The target is the bacterial large ribosomal subunit protein bL21.

Target sequence: MTDKEKVKDAYAVVLTGGKQYMVKENDTVEVELLGAEAGEKIELDSVLALSDGKNLQVGNPVIKDAKVSCTVVDNIKGKKVINFKKKRRKGYKRKMGHRQNLTVLQVNSIK

Starting binder sequence: SEEEIIEELKRRAEKIANEIINALKKKYNAPAEAVNVVESLLKLPDDIVFIVLLTVRVIKNGKRIYITYLYEVIYKDGKFTHNITKVYEEVQ

The predicted pose of the binder on its target:
């Protein structure tokens, strides 16, 4: 139950693009744009926490040997803001990161 | 029932979030508010775990301090427990 149990951690918390995400093996997650091409395999190596459902490891601030293997599924754009019921009356702050660019990752494994 | 257990886990998680925010207000003597909350439910053979990744922003002296907590609310063997861990901190 050694390496297999460790590789099957129930979730990880990763830091990428200045933000933290909770990821699970075989999930899809949308993160800040990474500049990688669709189909590319990448590893997220800033793992802040790992859990196997029973024990939580927390890094200081990262766990040295932990990595999350992902495949880039797509790079997408955030939705354009269109709450212009009469044209921009509320434009001040709704600006918005609504057109922020995101990378969609398939989480392959957490190791 | 399982639905009742999950609702109780969520209720306890909300209480913990409020306690964290209030503790930060007190620690920094400054306004603090949640700016990101990610929640997940994990059903294990023996446990049900409600997991929260909470980021709190504290504004003090014109600086913004972001502190991220990971906490789990756990139901096992008829009992509720929890753990709370700070996993990240950044000043902007």

All structures and binding effects described here come from computation, and none has been measured.

The starting binder serves as the template until a mutant outranks it and takes its place. The first mutation is T68L, in the binder's fourth strand, where the threonine makes a hydrogen bond to target Q20. This mutant ranks lower than the template. It cannot be placed on the target with confidence, so its contacts are unknown. Leucine is bulkier than threonine and has no hydroxyl, and either the shape or the lost polarity could suit the site poorly.

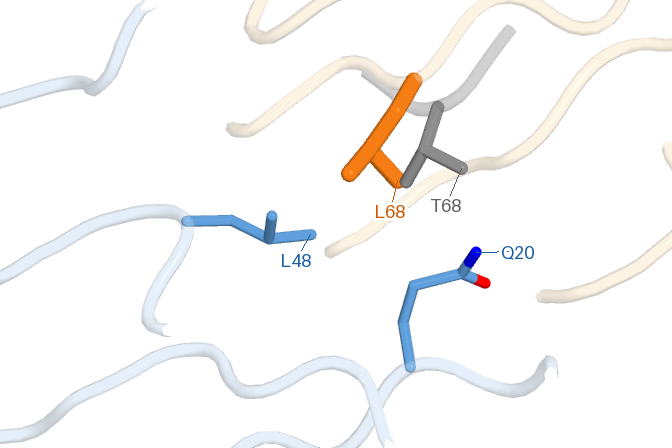
T68L is shown near target Q20 and L48, with the old side chain in gray, the new one in orange and the target's residues in blue. Each close-up shows one of several predicted models, with close polar atoms joined by dashes; the discussion ignores those that don't recur across predictions.

Y88A cuts back a tyrosine in the binder's fifth strand that rests against target L15 and L48. Predicted binding is weaker. No reliable arrangement of the complex emerges, but a methyl group could hardly cover those leucines as an aromatic ring does, so lost hydrophobic contact is the likely cause.

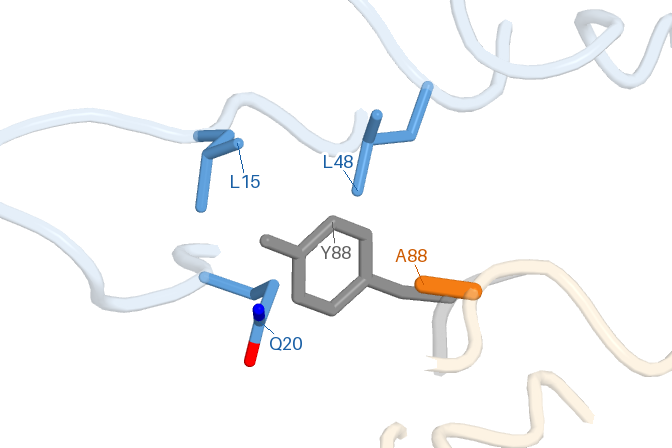
Y88A is shown with target L15, Q20 and L48.

Next door, V87F replaces a binder valine that only grazes target L48, A49, V58 and P61. The mutant ranks far worse, and its position on the target is uncertain. The phenyl ring probably needs more room than the site offers. Light contact with several neighbors does not necessarily mean there is a cavity to fill.

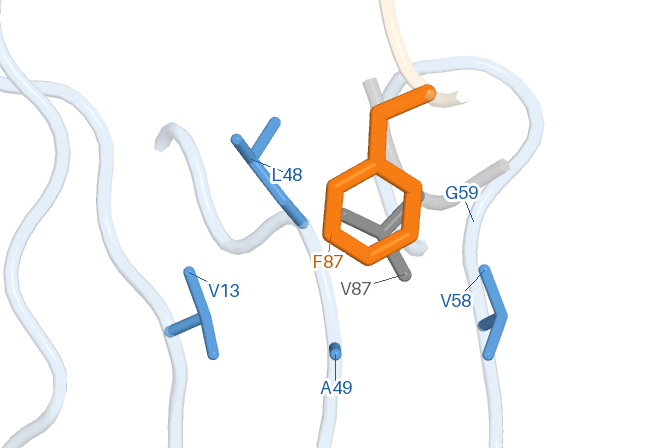
V87F is shown among target V13, L48, A49, V58 and G59.

In the binder's third strand, L53I alters a leucine that lies against target V13, Q20 and Y21. It ranks lower, with no dependable model of the complex. The two side chains are the same size, but isoleucine branches closer to the backbone, which suggests that the fit here depends on shape as well as hydrophobicity.

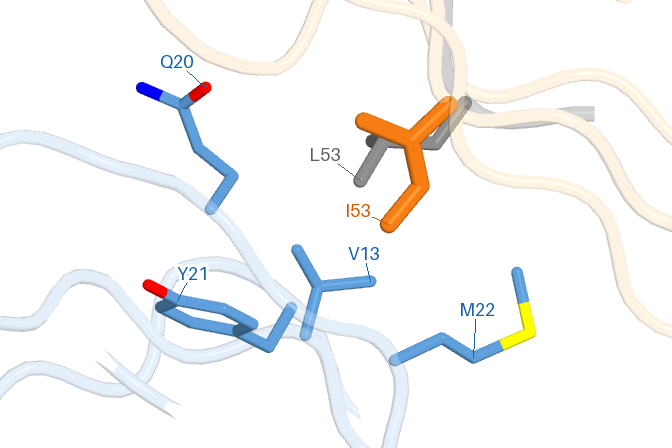
L53I appears alongside target V13, Q20, Y21 and M22.

Further along that strand, T55N changes a threonine that is only just in contact with target Q20. The ranking is about the same, and the template keeps its threonine. The asparagine forms a hydrogen bond to target Q20, while binder V87 settles against target V58. Polar groups give up bonds to water when they pair, which may explain why the new bond brings no clear benefit.

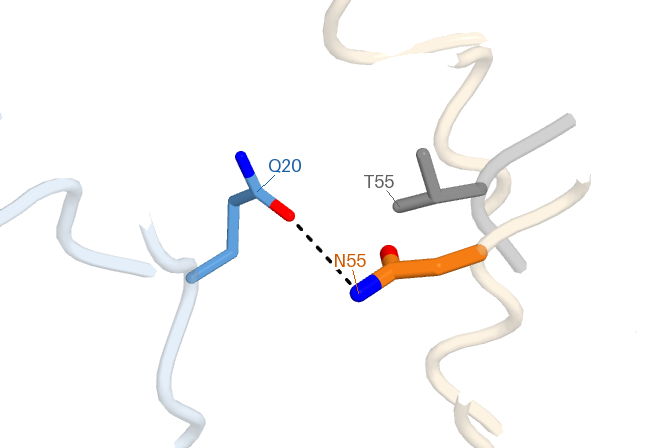
T55N is drawn next to target Q20.

V38Y puts an aromatic ring in the binder's first strand, where valine contacts target M22. Predicted binding is essentially unchanged, so the mutation is left behind. The tyrosine lies against target Y21 instead, and binder L53 picks up contact with target M22. This looks like an exchange of packing arrangements of similar worth.

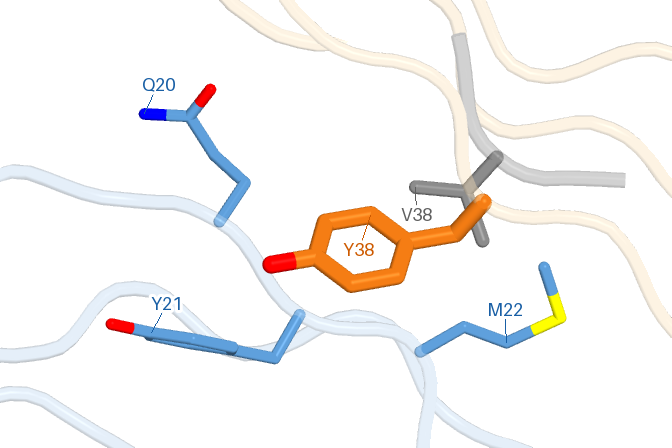
V38Y is shown with target Q20, Y21 and M22.

Binder S40 sits in a loop, touching target M22 and hydrogen bonding to target K24. S40Q keeps the position polar but lengthens the side chain. This mutant ranks worse. Its placement is too uncertain to read contacts from, though glutamine may be unable to reproduce the serine's close-range geometry.

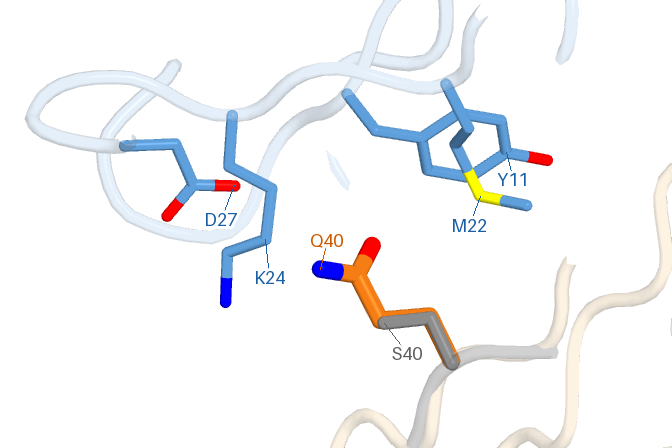
S40Q is shown amid target Y11, M22, K24 and D27.

S40V offers a small, branched, nonpolar side chain in place of the same serine, with its contacts to target M22 and K24. Predicted binding weakens, and again there is no trustworthy bound structure. Valine cannot make the serine's side-chain hydrogen bond, and its branching may sit awkwardly in the loop.

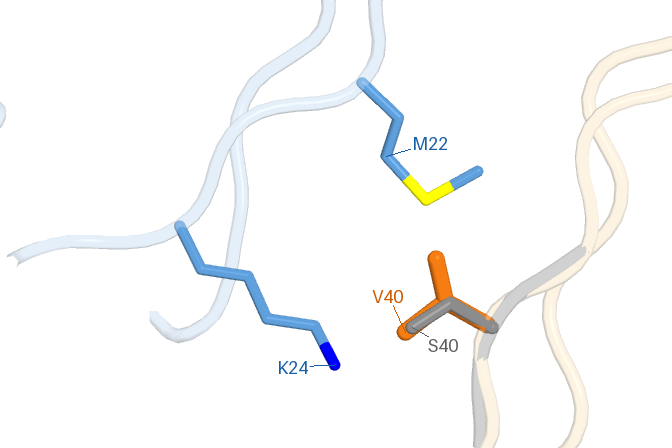
S40V is overlaid on the template's bound position, beside target M22 and K24.

V87R brings a long, charged side chain to the binder valine that brushes target L48, A49, V58 and P61. It ranks much lower than the template and yields no reliable complex. Charge may be unwelcome among these nonpolar residues, but since phenylalanine also fares badly, excess size is the simplest shared explanation.

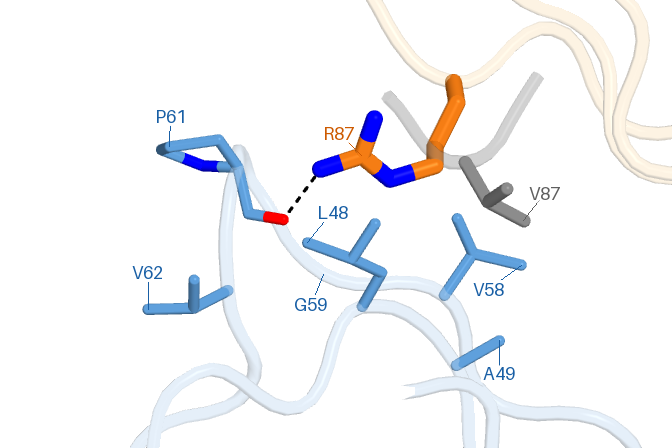
V87R is drawn with target L48, A49, V58, G59, P61 and V62.

I51P introduces proline into the binder's third strand, where isoleucine presses against target Y11 and M22. The mutant ranks better and becomes the template. Proline touches the same target residues, so the contacts do not explain the gain. It often disrupts strands, but here its compact ring may fit more neatly or hold the backbone in a useful shape.

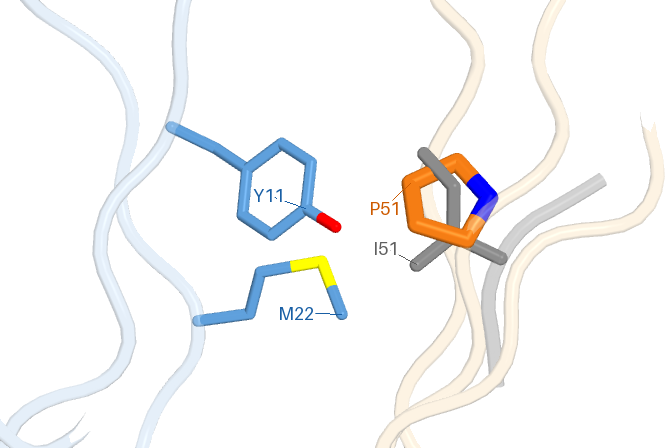
I51P is shown against target Y11 and M22.

D47R reverses the charge of a residue in the same strand, an aspartate that has only marginal contact with target G53. Predicted binding is stronger, and the template now carries I51P+D47R. The arginine hydrogen bonds to the backbone of target G53 and lies along target K54. Elsewhere, binder V49 meets target G53, and binder E72 gains a hydrogen bond to target S51. Arginine's reach and its hydrogen bond donors probably help seat this edge of the binder on the target loop.

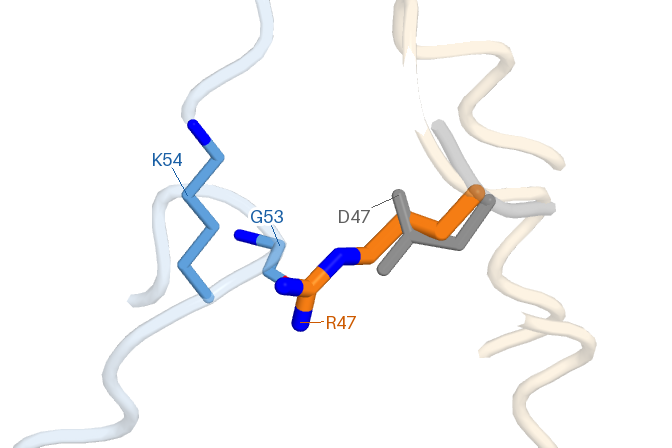
D47R appears beside target G53 and K54.

R47K keeps the positive charge while replacing the arginine that engages target G53 and K54. It ranks lower, so arginine stays. Lysine only skims those residues, and the contacts from binder V49 to target G53 and from binder E72 to target S51 disappear. Positive charge alone therefore seems insufficient, and the longer side chain with its flat guanidinium group is probably what counts.

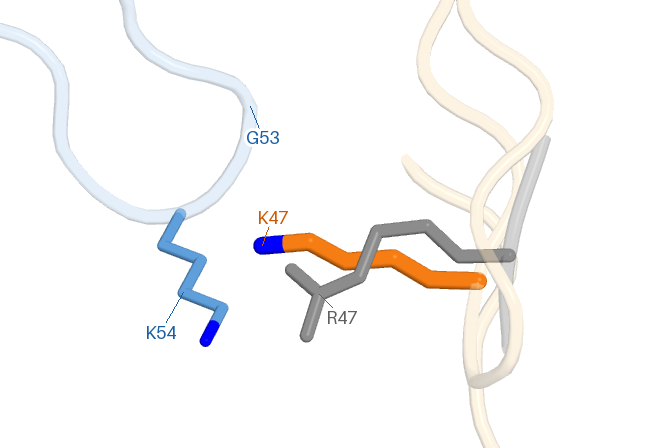
R47K is shown with target G53 and K54.

S40M returns to the binder's loop serine, which in the current template touches target M22 and K24 only lightly. The mutant ranks about level and is not kept. Methionine spreads over target Y11, M22, V23 and K24, and binder V38 regains contact with target M22. However, binder L41 loses its backbone hydrogen bond to target K24, and binder V49 its packing against target G53. The gains and losses plausibly cancel. Although the template has changed since S40Q and S40V, this result cautions against blaming their rankings on size alone.

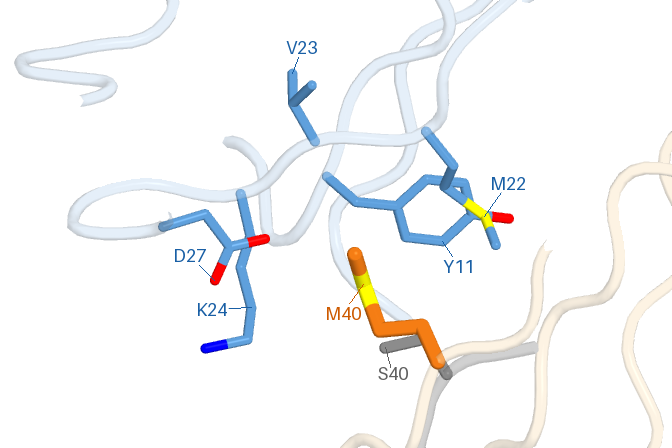
S40M is drawn among target Y11, M22, V23, K24 and D27.

L41Q changes the neighboring loop residue of the binder, a leucine that hydrogen bonds to target K24 through its backbone. The ranking hardly moves, and leucine is retained. Glutamine makes the same bond, as one would expect of a contact that uses no side-chain atoms.

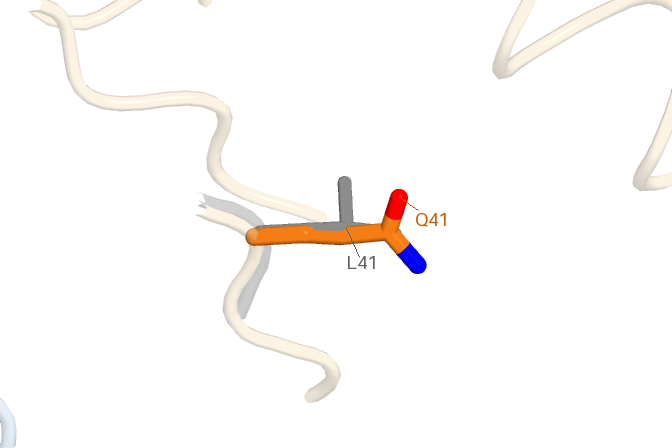
L41Q is shown with no target residue near enough to draw.

L41F tries a large aromatic side chain on that same backbone link to target K24. Predicted binding stays about the same, as does the bond, and the template is unchanged. With both polar and aromatic replacements tolerated, this side chain appears to contribute little to the interface.

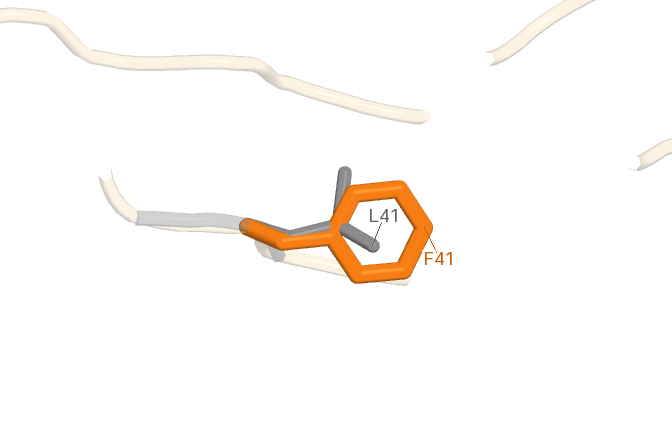
L41F is shown without target residues, as none lies close by.

T68N substitutes another small polar residue for the binder threonine, which now both hydrogen bonds to target Q20 and packs against it. This mutant ranks far lower. Asparagine preserves both interactions, so the contacts leave the drop unexplained. Threonine branches next to the backbone and is well suited to strands. Both asparagine and leucine lack that branching, which may be why neither can stand in for it.

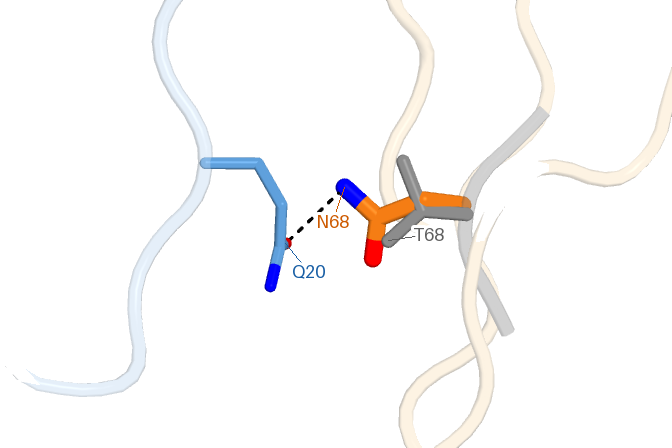
T68N is drawn beside target Q20.

In the binder's second strand, L42Y enlarges a leucine that leans on target Y11. The result ranks worse. Tyrosine keeps that contact and also reaches target K24, but the backbone bond from binder L41 to that lysine is lost, along with the packing of binder V49 on target G53. The ring may shift the surrounding interface enough to cost more than it adds.

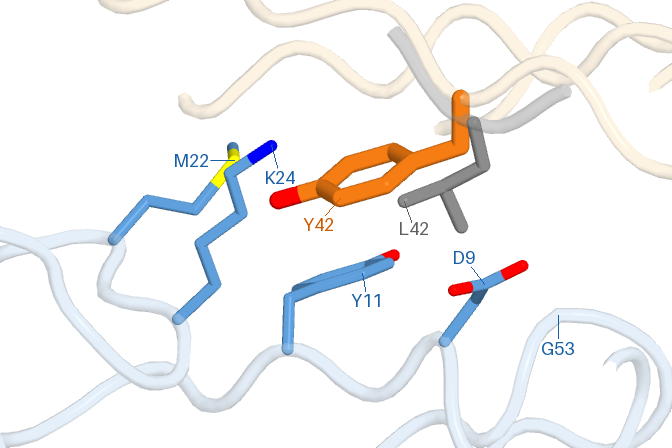
L42Y is shown with target D9, Y11, M22, K24 and G53.

V38Q places an amide in the binder's first strand, where the valine now has only faint contact with target M22. The mutant ranks higher and becomes the template. Glutamine hydrogen bonds to the backbone of target Q20 and M22 and rests on target Y21, while binder L42 gains contact with target K24. An amide can both donate and accept hydrogen bonds, which likely suits the exposed backbone of this target strand. Tyrosine at this position also reaches target Y21, in an earlier template and with no gain, so the backbone bonds are the more probable source of the improvement.

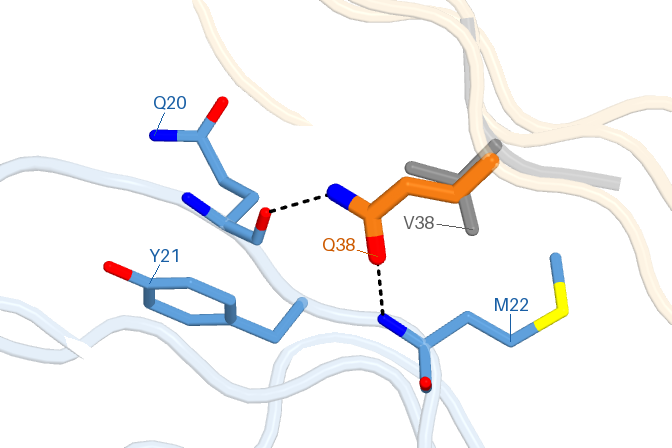
V38Q appears alongside target Q20, Y21 and M22.

The best design overall is V38Q+D47R+I51P. It ranks far better than the starting binder, and its interface is predicted with confidence.

Final binder sequence: SEEEIIEELKRRAEKIANEIINALKKKYNAPAEAVNVQESLLKLPDRIVFPVLLTVRVIKNGKRIYITYLYEVIYKDGKFTHNITKVYEEVQ

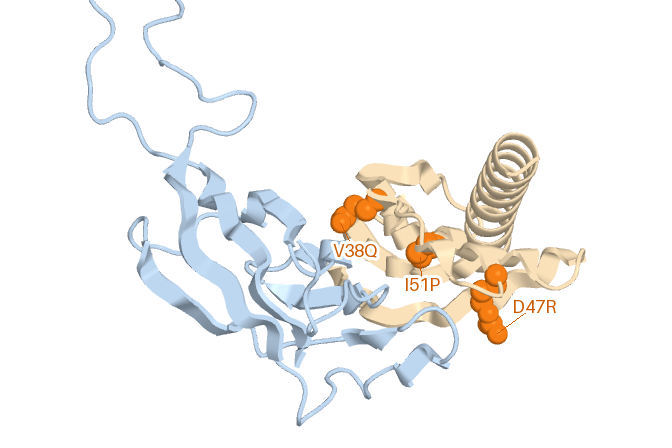
The whole final complex is shown with the target in pale blue, the binder in pale orange and the side chains of V38Q, D47R and I51P as orange spheres.

The predictions favor a binder whose strands cover the target's largely hydrophobic strand surface with closely fitting side chains. Binder P51 sits on target Y11 and M22, binder L53 on target V13 and Q20 through M22, and binder Y88 on target L15, Q20 and L48. Proline is preferred to isoleucine at 51, leucine to isoleucine at 53, and the aromatic ring to alanine at 88. Binder L44, V49, L70, E72 and T85 also contribute contacts, but their preferences are untested.

Around that surface, the predictions favor polar side chains that reach the target's backbone: glutamine at binder position 38 for target Q20 and M22, and arginine at 47 for target G53. Threonine is the best of the residues tried at binder position 68, facing target Q20. Binder position 41 makes its contact through the backbone and tolerates varied side chains.

The binder changes to avoid, according to these predictions, are above all large residues at 87 and asparagine at 68, followed by leucine at 68, tyrosine for leucine at 42, lysine for arginine at 47, and glutamine or valine for serine at 40. An added contact does not by itself strengthen predicted binding, particularly when it displaces contacts nearby.